Student: The target is an anti-sigma factor antagonist from Eubacteriales: MECEYQIKGTTLRIFLPQELDHHVSARLREEADLMVETHFIRTIIFDFSGTDWMDSSGIGVILGRYKNMKLSGGHVYAVHLNERMKKIFAMSGMEHLMEEE

The starting antibody Fv, numbered sequentially along each chain, is: VH: QVQLQQSGAELARPGASVKLSCKASGYDFDLYWTQWLKQRPGQGLEWIGAILPFIDLTKFTQKFKDKATLTADKSSTTAYMQLSSLASEDSAVYYCARISFLADEKDYWGQGTTLTVSS VL: QAVVTQESALTTSPGETVTLTCRSSTGAIDDLQFTNWVQEKPDHLFTGLIGGDLGRFPGVPARFSGSLIGDKAALIITGAQTEDEAIYFCALPLGTHLVFGGGTKLTVL

Predicted complex (target, then binder):
Amino acid sequence: MECEYQIKGTTLRIFLPQELDHHVSARLREEADLMVETHFIRTIIFDFSGTDWMDSSGIGVILGRYKNMKLSGGHVYAVHLNERMKKIFAMSGMEHLMEEE
Amino acid sequence: QVQLQQSGAELARPGASVKLSCKASGYDFDLYWTQWLKQRPGQGLEWIGAILPFIDLTKFTQKFKDKATLTADKSSTTAYMQLSSLASEDSAVYYCARISFLADEKDYWGQGTTLTVSS
Amino acid sequence: QAVVTQESALTTSPGETVTLTCRSSTGAIDDLQFTNWVQEKPDHLFTGLIGGDLGRFPGVPARFSGSLIGDKAALIITGAQTEDEAIYFCALPLGTHLVFGGGTKLTVL
Repeated sequence: MECEYQIKGTTLRIFLPQELDHHVSARLREEADLMVETHFIRTIIFDFSGTDWMDSSGIGVILGRYKNMKLSGGHVYAVHLNERMKKIFAMSGMEHLMEEE
Repeated sequence: QVQLQQSGAELARPGASVKLSCKASGYDFDLYWTQWLKQRPGQGLEWIGAILPFIDLTKFTQKFKDKATLTADKSSTTAYMQLSSLASEDSAVYYCARISFLADEKDYWGQGTTLTVSS
Repeated sequence: QAVVTQESALTTSPGETVTLTCRSSTGAIDDLQFTNWVQEKPDHLFTGLIGGDLGRFPGVPARFSGSLIGDKAALIITGAQTEDEAIYFCALPLGTHLVFGGGTKLTVL
């Protein structure tokens, strides 16, 4: 269960696995931060098309990347959320990150 | 460790205003809702509202929309609630909380601030 | 305005199983609703018991469980103990608001 990464220009798209748990979140933090630094990423897109489950560590890693990108003038979006993920986003204050594609 | 430390007891007269504080530590305060609740003696909990400091978003139960003002100081990681036009029904214990909706992380509650409004 | 309704009081005995319920005026509580359960003990001591995913918070005794029964959320205490005498609140995110029930006072005799 690993994230897949796609870089196009200054956009980093992250395809999240079925479960965004503590282990995935720890690797995601390290790998995404490295890519942002080395590829001068200005936009992160979290793609939930394969994701059915998330815990508080998943919330934390998304919020942390959002804060860092926002402070540097960048953007964070989340796409392809199912209904359960949308409710978690709303309750966690991440509703404004949701976008439709 | 997560902590929410609330300001001390307040005594106020009718018609006055009071500002209660909730100092957060042990987490990234700006990115989480700080909830505010009211509990009158012998009563249940009433949700007043919440603030999400990073984007300055507030929400309130309609009853409290004109009674309470929620603010936050990001640098001191402190949430504030100002209560205006105080009346006897505002006498209560007020709590701040960070409520988790996922069980892998627990709720965190302040110790409460007692407000007494007396003539 | 949405209303969350709980039993006002329940009495049980040590060793008995007791079920506390939580009902929403907006409709059935189902597996897409995130119902939290909180215990209040004397001196305003609040302890989260059950998260909205129906999981037990860390450190909460195994006798506490969250469930959905019919249209309601439920807190089940299997083998009640005298220290479980407390007030129990449920809370639901309904629309843009968080709505608390009135609380159930549980007496253990």

Tutor: Every structure and every effect on binding here is predicted by computer rather than measured.

Student: The first mutant changes H:aspartate 28 to threonine and H:leucine 52 to arginine. H:Asp28 forms a salt bridge with target Lys67, and H:Leu52 rests against target Gly93. What's the predicted binding outcome?

Tutor: A large reduction, with no reliable pose. Removing the salt bridge or putting a long, charged side chain against the glycine could each be responsible.

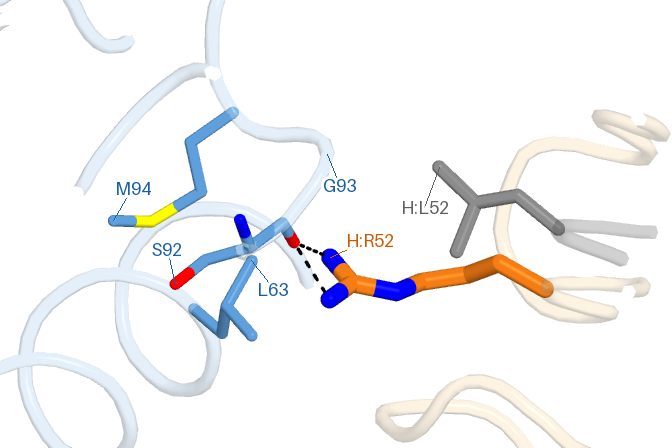
H:leucine 52 to arginine near target Leu63, Ser92, Gly93 and Met94, with the old side chain gray, the new one orange and the target blue. Dashes in these pictures mark polar contacts in a single prediction; some don't hold up in repeat predictions, and the text doesn't count them.

Student: H:Leu31 touches target Leu63 and Lys67. Which direction does predicted affinity move with H:leucine 31 to methionine?

Tutor: Downward. Methionine keeps both partners, but the H:Asp28 salt bridge and the contacts of H:Tyr32 and H:Ile55 disappear. Its longer, more flexible side chain may unsettle the neighboring loops.

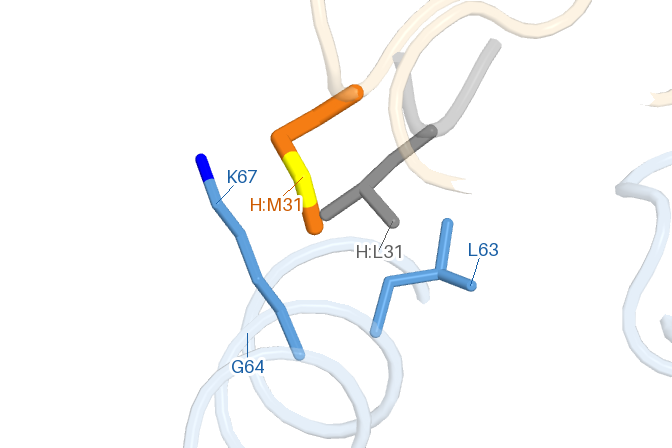
H:leucine 31 to methionine near target Leu63, Gly64 and Lys67.

Student: How would you classify H:leucine 52 to aspartate, alone, at the contact with target Gly93?

Tutor: Strongly affinity-reducing, by prediction. H:Asp52 forms a salt bridge with target Lys67 but leaves Gly93, and H:Tyr32 and H:Ile55 lose their contacts. A glycine exposes backbone that a nonpolar side chain can cover, and a new charge pair seems a poor substitute.

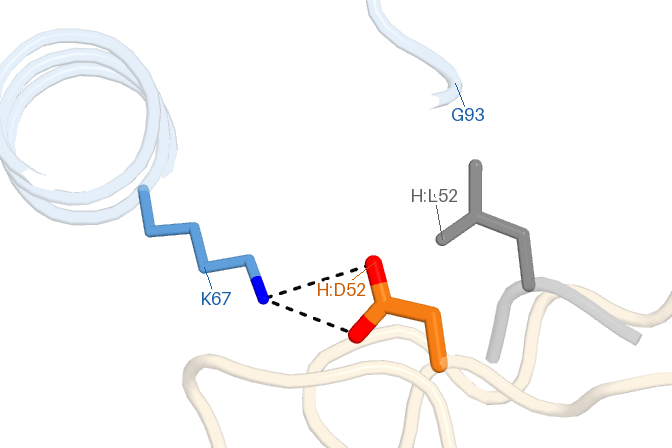
H:leucine 52 to aspartate near target Lys67 and Gly93.

Student: Next come H:isoleucine 55 to phenylalanine and L:threonine 96 to alanine. H:Ile55 touches target His96, while L:Thr96 has no steady partner. What's the modelled outcome?

Tutor: An improvement, making this the parent sequence. H:Phe55 reaches target Leu63, Tyr66, Gly93, His96 and Leu97, and H:Trp33 gains a hydrogen bond to the backbone of target Met91, though the H:Asp28 salt bridge goes. The ring plausibly fills a largely hydrophobic patch. L:Ala96 makes no steady contact, but an indirect contribution remains possible.

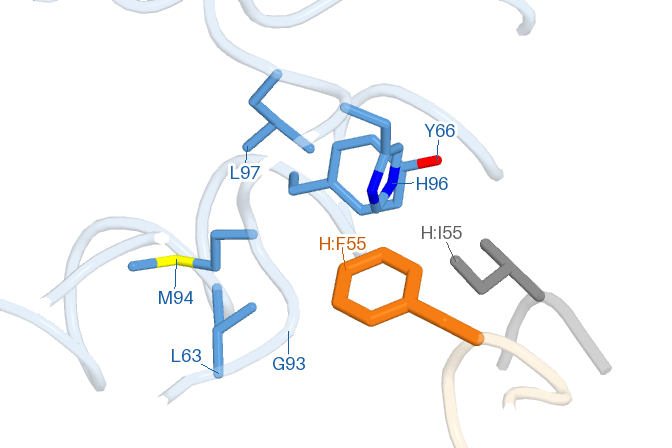
H:isoleucine 55 to phenylalanine near target Leu63, Tyr66, Gly93, Met94, His96 and Leu97.

Student: Consider H:leucine 31 to tyrosine, H:aspartate 104 to proline and L:aspartate 31 to glutamate. H:Leu31 touches target Leu63, H:Asp104 hydrogen-bonds to target Ser56 beside Asp55, and the L:Asp31 backbone bonds to target Arg84. Where does predicted affinity go?

Tutor: Sharply downward. H:Tyr31 touches Lys67 instead of Leu63, and L:Glu31 keeps the backbone bond. Proline ends the like-charge pairing with Asp55 but loses the bonds to Ser56. That loss may matter, although the replacements aren't separated.

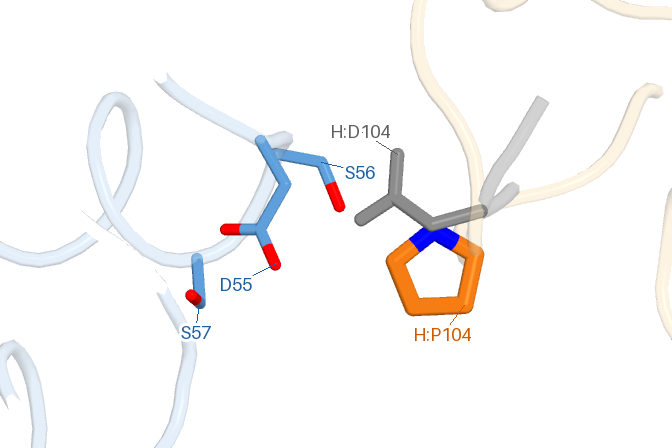
H:aspartate 104 to proline near target Asp55, Ser56 and Ser57.

Student: L:Thr35 has no steady target contact. Is L:threonine 35 to isoleucine expected to enhance affinity, reduce it or be neutral?

Tutor: Neutral, so the parent sequence stays. Isoleucine also makes no steady contact. The H:Asp28 salt bridge returns while H:Phe55 leaves target Gly93, with little net effect.

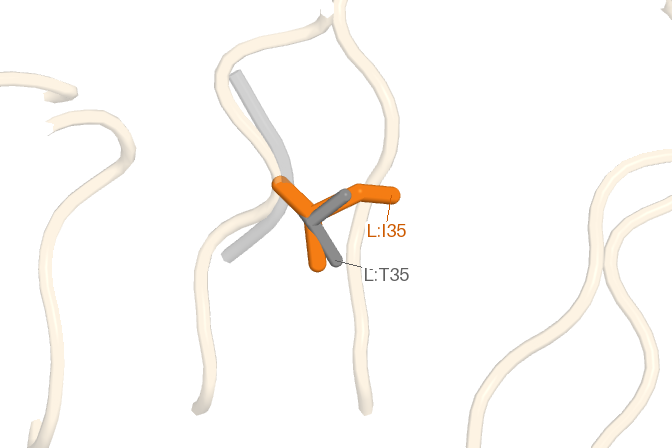
L:threonine 35 to isoleucine, with no target residue close enough to draw.

Student: H:Trp33 bonds to the backbone of target Met91 and covers Ser92 and Gly93. What's the computed outcome of H:tryptophan 33 to aspartate?

Tutor: A large reduction, and the pose becomes uncertain. Aspartate probably fails because it offers neither the indole's broad surface nor its hydrogen-bond donor.

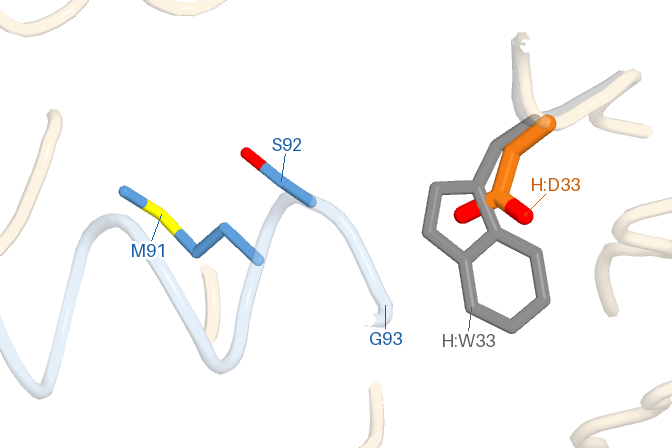
H:tryptophan 33 to aspartate, overlaid on the parent's pose near target Met91, Ser92 and Gly93.

Student: Now take H:phenylalanine 101 to leucine, L:glutamine 33 to histidine and L:proline 93 to tryptophan. H:Phe101 and L:Pro93 both touch target Met91, and L:Gln33 grazes target Lys87. Which way does predicted affinity move?

Tutor: Upward, and all three enter the parent sequence. H:Leu101 touches target Ile88 as well as Met91, L:Trp93 meets Met91, and L:His33 has no steady partner. The H:Asp28 salt bridge returns, while some light-chain contacts with Lys87 go. Better nonpolar packing around Met91 is a plausible reason, but no single replacement can be credited.

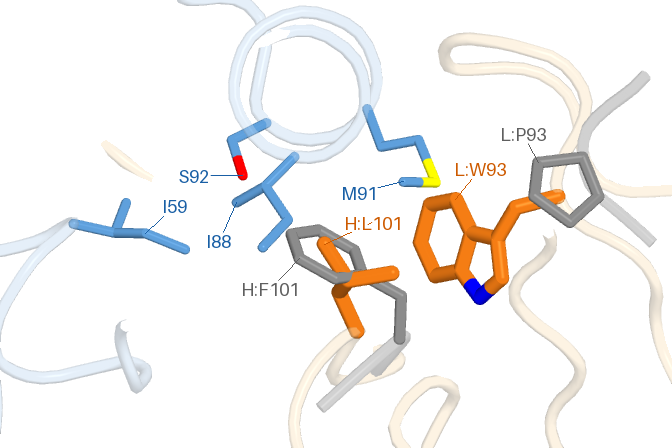
H:phenylalanine 101 to leucine and L:proline 93 to tryptophan near target Ile59, Ile88, Met91 and Ser92.

Student: Another mutant combines H:leucine 57 to phenylalanine, H:leucine 102 to lysine and L:phenylalanine 34 to tyrosine. On the target, H:Leu57 brushes Gly93, H:Leu102 touches Asp55, and L:Phe34 meets Arg84, Ile88 and Met91. How is it classified?

Tutor: As strongly affinity-reducing in the prediction. Lysine might seem a natural partner for Asp55, but no dependable pose emerges, so contacts can't identify the cause.

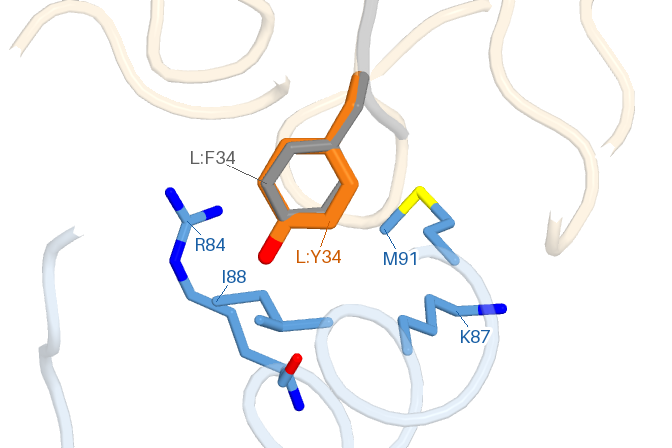
L:phenylalanine 34 to tyrosine, overlaid on the parent's pose near target Arg84, Lys87, Ile88 and Met91.

Student: L:Trp93 lies against target Met91. What's the predicted outcome of L:tryptophan 93 to aspartate?

Tutor: A reduction. Aspartate still touches Met91, but H:Trp33 and H:Leu52 lose their packing on target Gly93. A charge likely suits the methionine poorly, and the ring may also support the neighboring heavy-chain contacts.

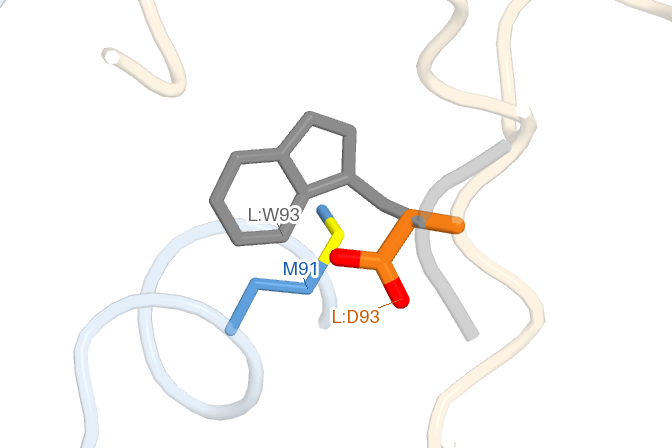
L:tryptophan 93 to aspartate near target Met91.

Student: H:Leu102 touches target Asp55. Which direction does modelled affinity take with H:leucine 102 to valine?

Tutor: Downward. Valine keeps Asp55 and adds target Trp53, but L:Asp31 and L:Phe34 lose target Arg84, and H:Trp33 loses Ser92. The shorter side chain may shift how the antibody sits.

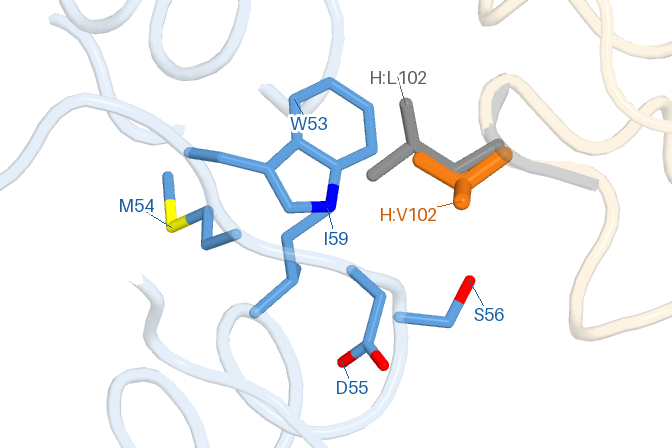
H:leucine 102 to valine near target Trp53, Met54, Asp55, Ser56 and Ile59.

Student: L:Asp31 bonds to target Arg84 through its backbone. How would you classify L:aspartate 31 to serine?

Tutor: Neutral in the prediction, and it isn't carried forward. The bond persists, as it does with glutamate, presumably because it doesn't depend on the side chain.

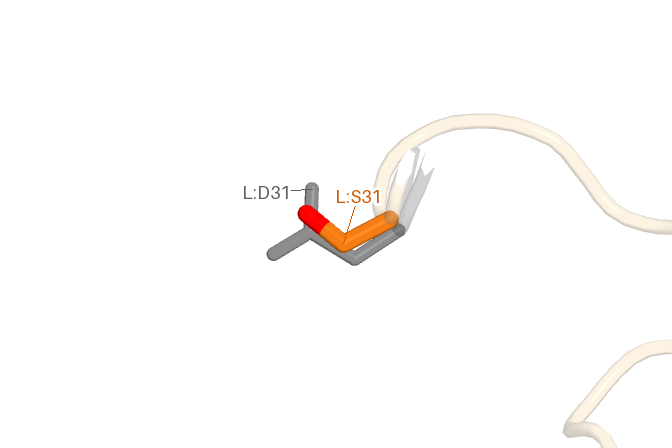
L:aspartate 31 to serine, with no target residue close enough to draw.

Student: H:Phe54 packs against target Tyr66 and Lys67. What's the expected outcome of H:phenylalanine 54 to valine?

Tutor: An improvement, giving a new parent sequence. Valine keeps both contacts, and its backbone hydrogen-bonds to target Lys70. H:Phe55 adds target Met94, and H:Asp30 packs against Lys67. The smaller side chain may let the loop settle closer.

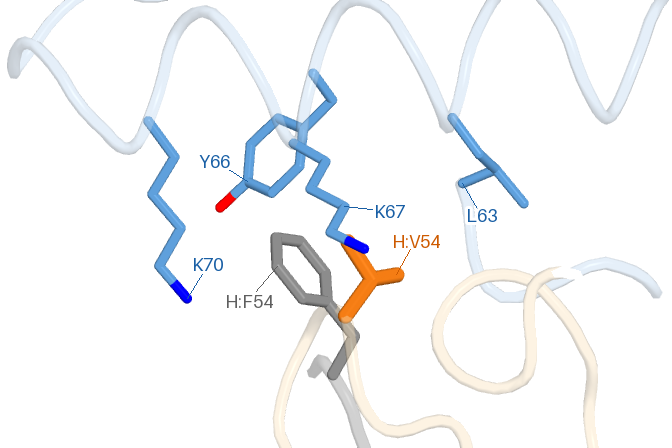
H:phenylalanine 54 to valine near target Leu63, Tyr66, Lys67 and Lys70.

Student: Take H:aspartate 30 to serine with L:phenylalanine 34 to tyrosine. H:Asp30 forms a salt bridge with target Lys67, and L:Phe34 touches target Arg84, Ile88 and Met91. Where does predicted affinity move?

Tutor: It stays about level, and neither is kept. Serine hydrogen-bonds to Lys67, while tyrosine bonds to Arg84 and retains Met91 but loses Ile88. L:Asp31 gains a salt bridge with Arg84, so gains and losses may cancel. Tyrosine's tolerance here casts suspicion on its earlier companions, H:Phe57 and H:Lys102.

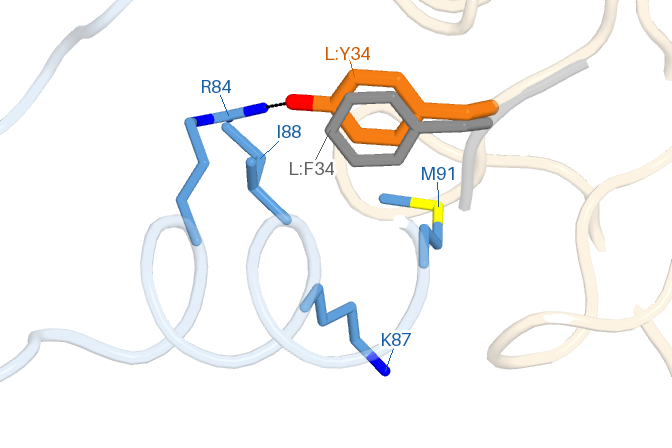
L:phenylalanine 34 to tyrosine near target Arg84, Lys87, Ile88 and Met91.

Student: How would you classify H:leucine 102 to isoleucine with L:glycine 95 to aspartate? H:Leu102 touches target Asp55, and L:Gly95 skims target Ala90 and Met91.

Tutor: As neutral, by prediction, so the parent sequence stands. H:Ile102 keeps Asp55, and L:Asp95 touches Ala90. Isoleucine may preserve the bulk that valine lacks, though it isn't tested alone.

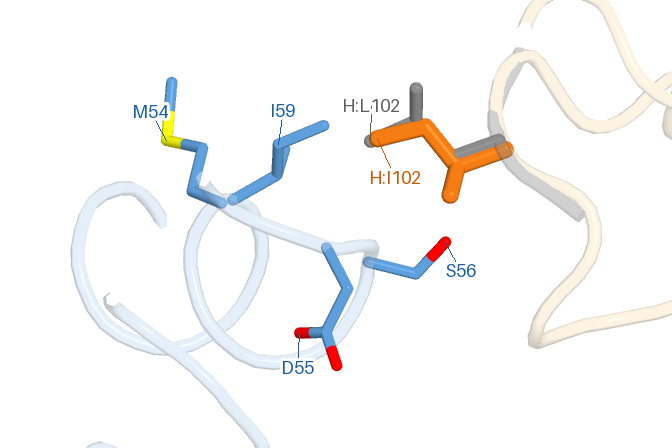
H:leucine 102 to isoleucine near target Met54, Asp55, Ser56 and Ile59.

Student: Which design comes out best overall?

Tutor: The one carrying H:Val54, H:Phe55, H:Leu101, L:His33, L:Trp93 and L:Ala96. It has a confidently modelled interface and is predicted to bind far better than the start: VH: QVQLQQSGAELARPGASVKLSCKASGYDFDLYWTQWLKQRPGQGLEWIGAILPVFDLTKFTQKFKDKATLTADKSSTTAYMQLSSLASEDSAVYYCARISLLADEKDYWGQGTTLTVSS VL: QAVVTQESALTTSPGETVTLTCRSSTGAIDDLHFTNWVQEKPDHLFTGLIGGDLGRFPGVPARFSGSLIGDKAALIITGAQTEDEAIYFCALWLGAHLVFGGGTKLTVL

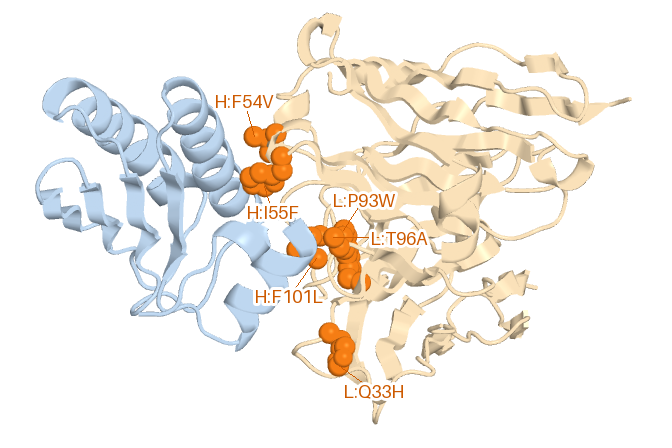
The final complex, with the target pale blue, the binder pale orange and the side chains that differ from the start as orange spheres.

Student: What does this target want from a binder?

Tutor: The predictions favor a nonpolar center. H:Trp33 and H:Leu52 cover the target's Met91 to Gly93 stretch, with the indole supplying a hydrogen bond. H:Leu101, L:Phe34 and L:Trp93 surround target Met91. An aromatic ring at H:55 spans the patch around target Leu63, Tyr66 and Leu97, beside a compact valine at H:54. Leucine is favored at H:31, and a leucine-sized side chain at H:102.

Around the rim, the best design pairs H:Asp28 and H:Asp30 with target Lys67, H:Asp104 with target Ser56, and the L:Asp31 backbone with target Arg84. The side chains at H:30 and L:31 appear adaptable. The predictions argue against aspartate at H:33, H:52 or L:93, methionine at H:31 and valine at H:102, and against trading central packing for an extra salt bridge.